# Redesigning a minibinder against a bacterial DUF120 domain-containing protein

The target is a bacterial DUF120 domain-containing protein: MERTLPGILVRGHQVASRPSADYPYSTLEKQKPYFKRLGLDLGKYFNGTLNISISPLTYEMSAPEFTFPLVEWTDLHPPETFSFSRCKVRFRERVYEGWVYYPHPETKRNHFQDASLIEVIADEIEGIRYGDALEIVVNLREITVRDG

The starting minibinder: MSRRERREMDARQQEFVDYLRDMIENDPGELEAIMVALDEGQRLLGWVENEDIEEELEEELELLYELKERRLAQ

All structures and binding effects here are computational predictions that have yet to be tested by experiment.

Round 1. Swapping binder Glu49 to Leu was predicted to be strongly deleterious. This loop glutamate had lain against target Arg109 and formed a salt bridge with it, and the variant could not be placed reliably. Leucine cannot pair with a charge, so losing the bridge was a likely cause.

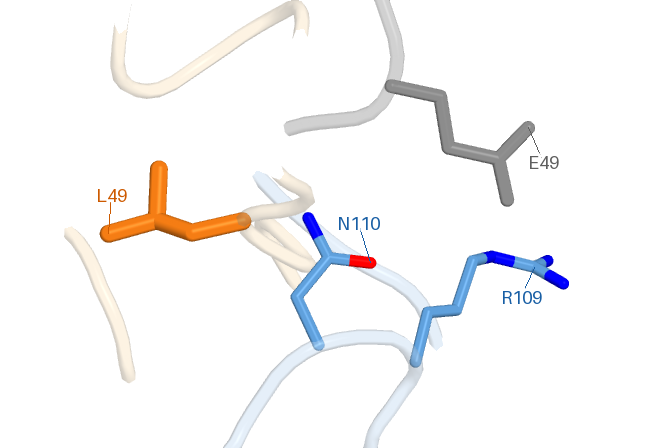
Glu49 to Leu, overlaid on the parent's pose near target Arg109 and Asn110, with the old side chain gray, the new one orange and target residues blue. Dashes in these pictures mark polar contacts in a single prediction; only those that persist from model to model count as bonds in the text.

Round 2. With Leu38 to Asn, Gln42 to Arg and Glu62 to Thr, the binder was predicted to bind far more weakly. No dependable pose emerged. In the parent sequence, Gln42 rested on target Ser20, Glu62 paired with target Arg18, and Leu38 had no steady target contact. Exchanging an acid for a base near Arg18 may have hurt, but the swaps could not be separated.

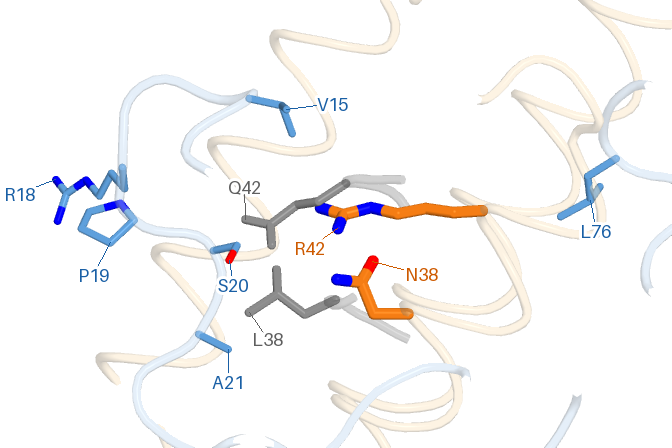
Gln42 to Arg and Leu38 to Asn, overlaid on the parent's pose near target Arg18 and Ser20.

Round 3. Met35 to Thr was predicted to be neutral, and the parent sequence stayed. Both side chains leaned on target Tyr25 from the binder's second helix, suggesting that this contact did not need methionine's length.

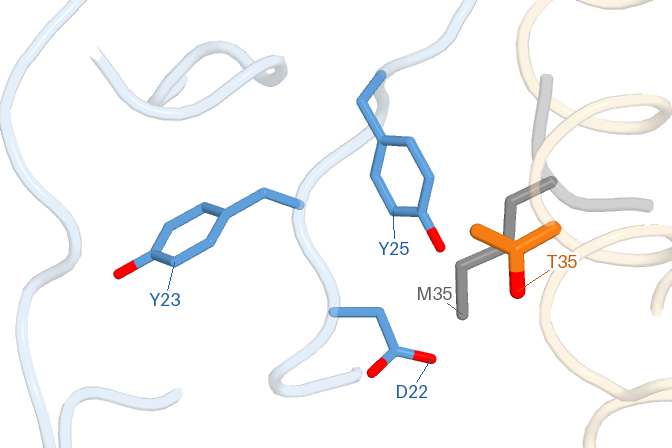
Met35 to Thr beside target Tyr25.

Round 4. Arg12 to His, Asp39 to Asn and Glu66 to Tyr made the modelled interaction much weaker. The pose shifted. Binder His12 still hydrogen-bonded to target Asp75, but Asn39 abandoned target Ser26 and Thr27 for His13 and Gln14, and Tyr66 lost the salt bridge to target Arg18. Binder Glu40 took up hydrogen bonds to Thr27 while losing its pairing with target Lys30. No single swap could be blamed.

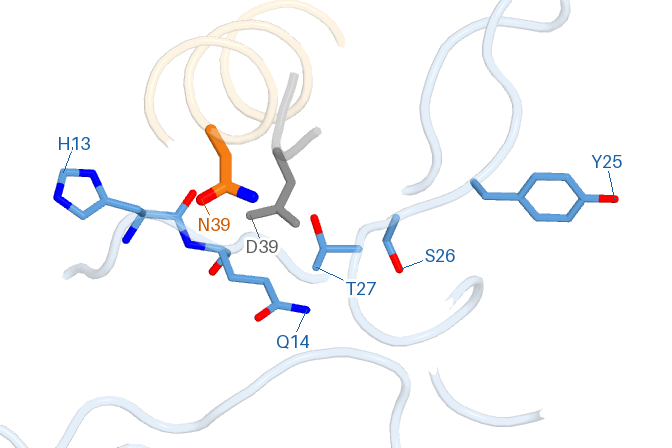
Asp39 to Asn with target His13, Gln14, Ser26 and Thr27.

Round 5. The Trp47 to Gln variant was expected to be a weaker binder. The indole had nestled among target His77, Pro78, Glu80, Thr107 and Lys108. Glutamine kept the His77 contact and hydrogen-bonded to the Thr107 backbone, while binder Arg43 gained contacts with target Trp73 and Tyr101. These apparently could not replace a broad aromatic surface.

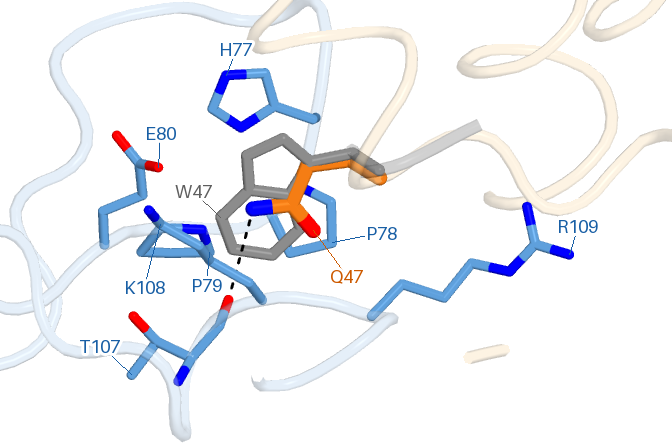
Trp47 to Gln among target His77, Pro78, Glu80, Thr107 and Lys108.

Round 6. Asp39 to Gly was predicted to be deleterious. The aspartate had sat against target Ser26 and hydrogen-bonded to both the backbone and side chain of Thr27, whereas glycine only grazed Thr27. Binder Met35 also left target Tyr25. The missing hydrogen bonds probably mattered, and glycine may also have loosened the helix.

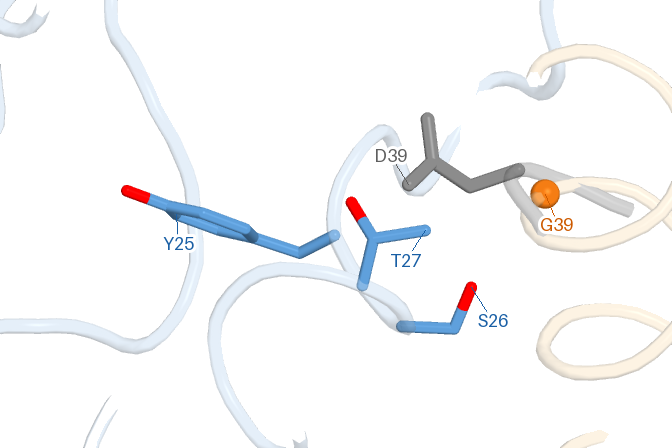
Asp39 to Gly beside target Ser26 and Thr27.

Round 7. After Glu32 to Asp, the modelled interaction was essentially unchanged, so the swap was not kept. Glu32 had touched target Tyr25 while lying close to the like-charged target Glu29. The pose shifted, Asp32 made no steady contact, and binder Met35 came off Tyr25. Lost packing and relieved repulsion may have cancelled.

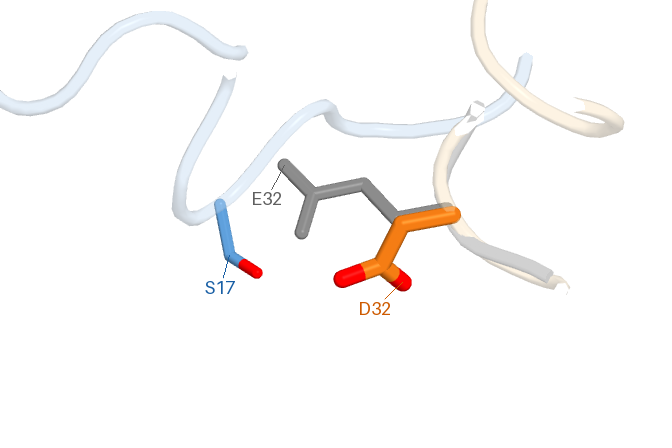
Glu32 to Asp near target Ser17, with the old binder overlaid on the new pose.

Round 8. Combining Met9 to Ser, Asp39 to Gln and Tyr65 to Asp gave a design predicted to bind more weakly. In a shifted pose, Ser9 only brushed target His77 and Pro78, where methionine had packed, and Asp65 lost the tyrosine's contact with target Arg18. Gln39 kept a hydrogen bond to the target's Thr27 backbone but reached toward His13, Gln14 and Val15. Any of these changes could have contributed.

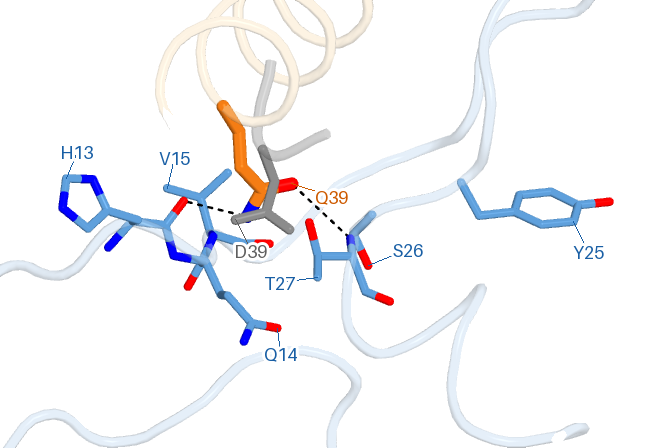
Asp39 to Gln with target His13, Gln14, Val15 and Thr27.

Round 9. The modelled interaction got weaker with Gln42 to Ile. Glutamine had reached target Ser20, but isoleucine found no steady partner. Binder Glu32 and Met35 also lost target Tyr25, and Glu40 lost its packing against target Thr27. The branched side chain may have disturbed the seating of the second helix.

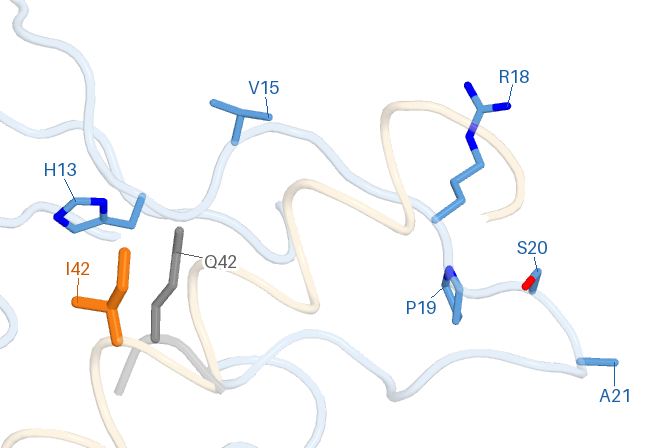
Gln42 to Ile near target His13, Val15 and Ser20.

Round 10. Leu38 to Ser was expected to yield a much weaker binder. The variant had no reliable pose, although Leu38 had made no steady target contact. The leucine may have supported the binder's own helical bundle, which would also fit round 2, where a polar residue replaced it. The starting design remained the parent sequence.

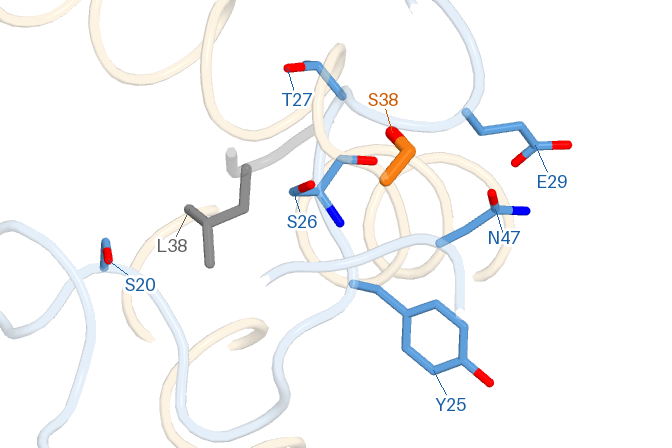
Leu38 to Ser, overlaid on the parent's pose near target Ser20, Tyr25 and Ser26.

Round 11. Lys68 to Tyr was predicted to be beneficial, and this variant became the parent sequence. The lysine, on the binder's third helix, had only skimmed target Ala21, and the tyrosine made no steady target contact. The contacts at this position did not explain the gain.

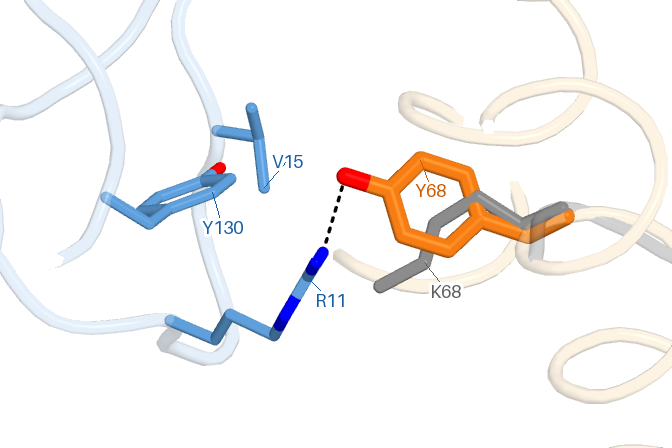
Lys68 to Tyr near target Arg11, Val15 and Tyr130, with the old binder overlaid on the new pose.

Round 12. With Glu32 to Lys, the design was predicted to bind more tightly, and the swap was carried forward. In the new parent sequence, Glu32 had no steady contact. Lysine lay along target Tyr25 and formed a salt bridge with target Glu29, and binder Val36 also gained Tyr25. Since aspartate had made no difference in round 7, the reversed charge was the likely benefit.

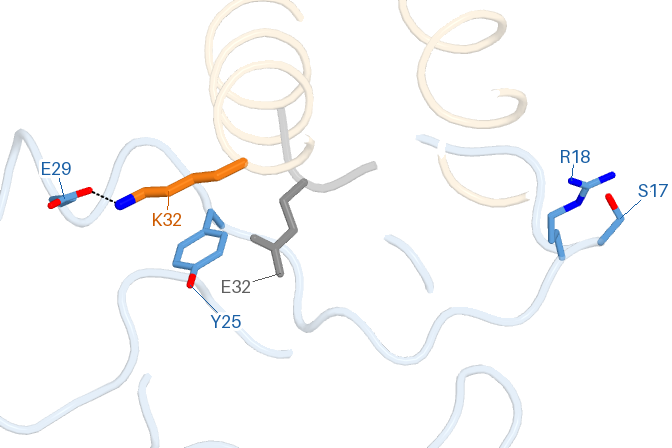
Glu32 to Lys with target Tyr25 and Glu29.

Round 13. Tyr65 to Gln left the modelled interaction about the same and was not adopted. The tyrosine by now rested on target Gln14 and Val15, which glutamine only brushed. That aromatic packing evidently contributed little.

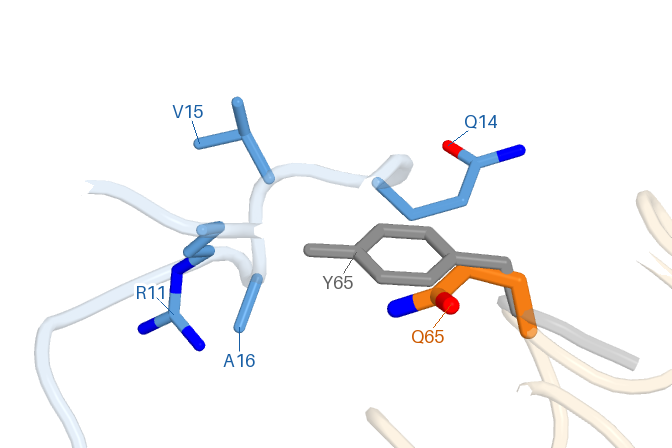
Tyr65 to Gln beside target Gln14, Val15 and Ala16.

Round 14. The predicted effect of Ala73 to Ile was neutral, leaving the parent sequence in place. Unlike alanine, isoleucine reached target Arg18. Binder Tyr65 gained target Ala16, while Met9 lost target Leu76. An extra contact at the end of the third helix seemed to offer no net advantage.

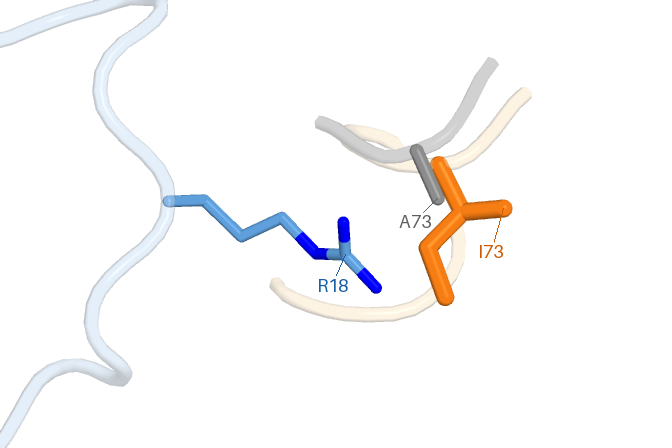
Ala73 to Ile beside target Arg18.

Round 15. Together, Gly46 to Gln, Trp47 to Leu and Tyr65 to Trp were predicted to be strongly deleterious. Binder Gln46 touched target His111 but lacked glycine's main-chain hydrogen bond to target Arg109. Leu47 retained target His77 and Glu80 while losing Pro78, Thr107 and Lys108, and Trp65 added target His13 to the tyrosine's contacts. Round 5 made the loss of Trp47 a plausible contributor, though it was not isolated here.

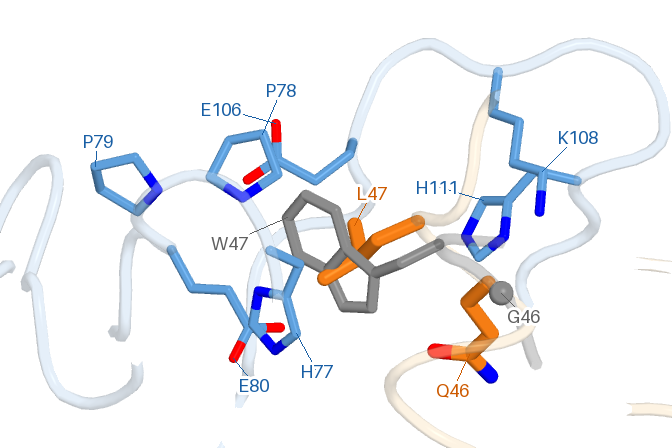
Trp47 to Leu and Gly46 to Gln near target His77, Pro78, Glu80, Lys108 and His111.

Round 16. Met9 to Leu, Glu40 to Met and Gly46 to Asn made the modelled interaction stronger, and all were kept in the parent sequence. Binder Met40 gave up the salt bridge to target Lys30 but added Trp73 to its contacts with Thr27 and Leu76, a largely nonpolar patch that plausibly suited methionine. Leu9 retained only target Leu76, and Asn46 made its main-chain hydrogen bond to target Asn110 instead of Arg109. The credit belonged to the combination.

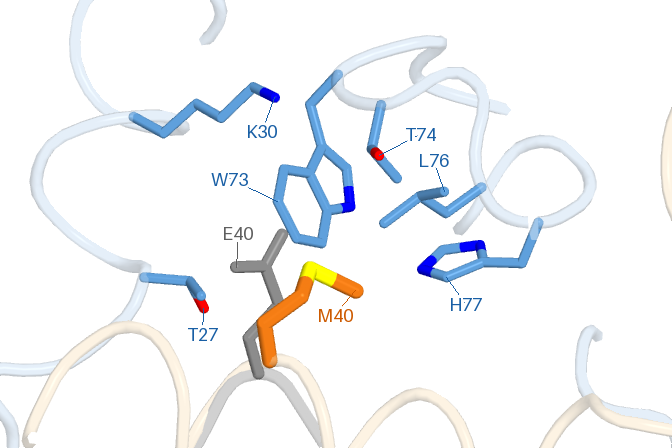
Glu40 to Met among target Thr27, Lys30, Trp73 and Leu76.

Round 17. The Asp39 to Leu variant was predicted to bind much more weakly. Aspartate had been hydrogen-bonding to target His13 and Thr27, including the Thr27 backbone. Leucine merely lay against target Tyr25 and Ser26, and binder Arg43 lost its hydrogen bond to target Tyr101. With the glycine result, this suggested that the site needed a hydrogen-bond acceptor more than bulk.

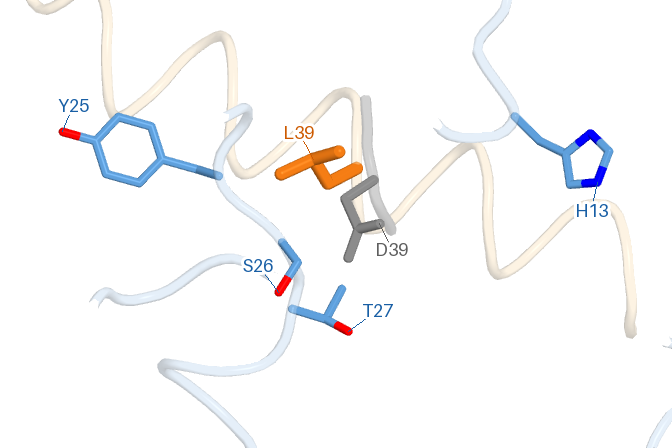
Asp39 to Leu with target His13, Tyr25, Ser26 and Thr27.

Round 18. Phe16 to Ile, Leu44 to Glu and Glu62 to Met produced what was expected to be a far weaker binder. It could not be placed reliably. Binder Phe16 and Leu44 had both pressed against target Leu76, while Glu62 only grazed target Val15. Putting a charge into that hydrophobic cluster was a likely problem, although the swaps were not tested separately.

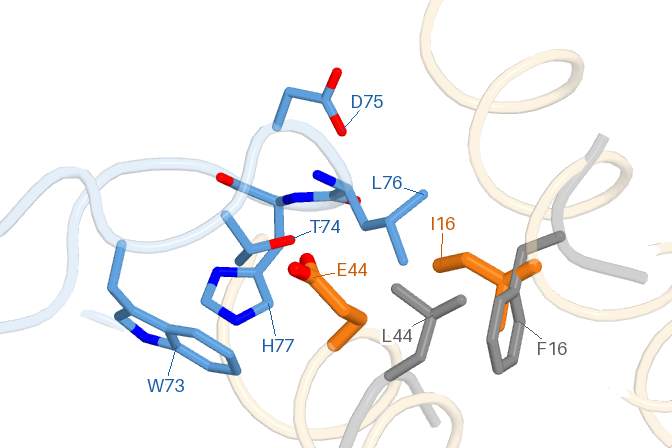
Leu44 to Glu and Phe16 to Ile, overlaid on the parent's pose near target Trp73, Leu76 and His77.

The best design came from round 16 and carried Met9 to Leu, Glu32 to Lys, Glu40 to Met, Gly46 to Asn and Lys68 to Tyr. It had a confidently modelled interface and was predicted to bind far more tightly than the starting design.

Its sequence was: MSRRERRELDARQQEFVDYLRDMIENDPGELKAIMVALDMGQRLLNWVENEDIEEELEEELELLYELYERRLAQ

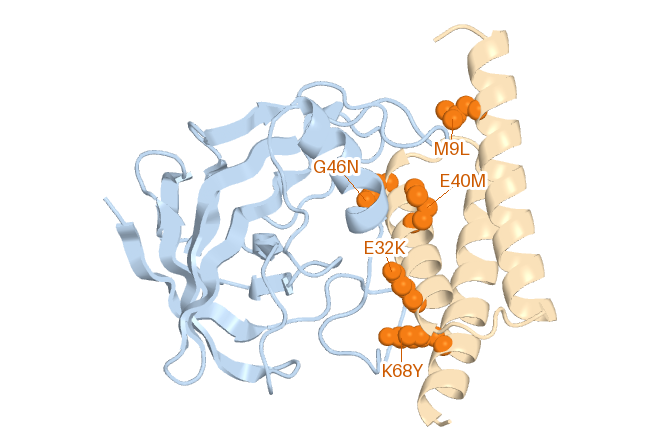
The final complex, with the target pale blue, the binder pale orange and side chains that differ from the start as orange spheres.

The predictions favored an interface centered on the binder's second helix and the following loop. Single swaps supported a short hydrogen-bonding acid at binder position 39 for target His13 and Thr27, a large aromatic at 47 between target His77 and Lys108, an acid at 49 for target Arg109, and a lysine at 32 for target Glu29. Glutamine was preferred to isoleucine at 42. Binder Leu9, Phe16, Met40 and Leu44 gave target Leu76 a nonpolar surround, and binder Arg43 engaged target Glu80 and Tyr101, though none of these was tested alone. Binder positions 35, 65 and 73 tolerated the single swaps tried, and Tyr68 helped for unclear reasons. The predictions argued against removing the acids at 39 and 49, shrinking Trp47, making Leu38 polar or, more tentatively, placing a charge at 44 against target Leu76.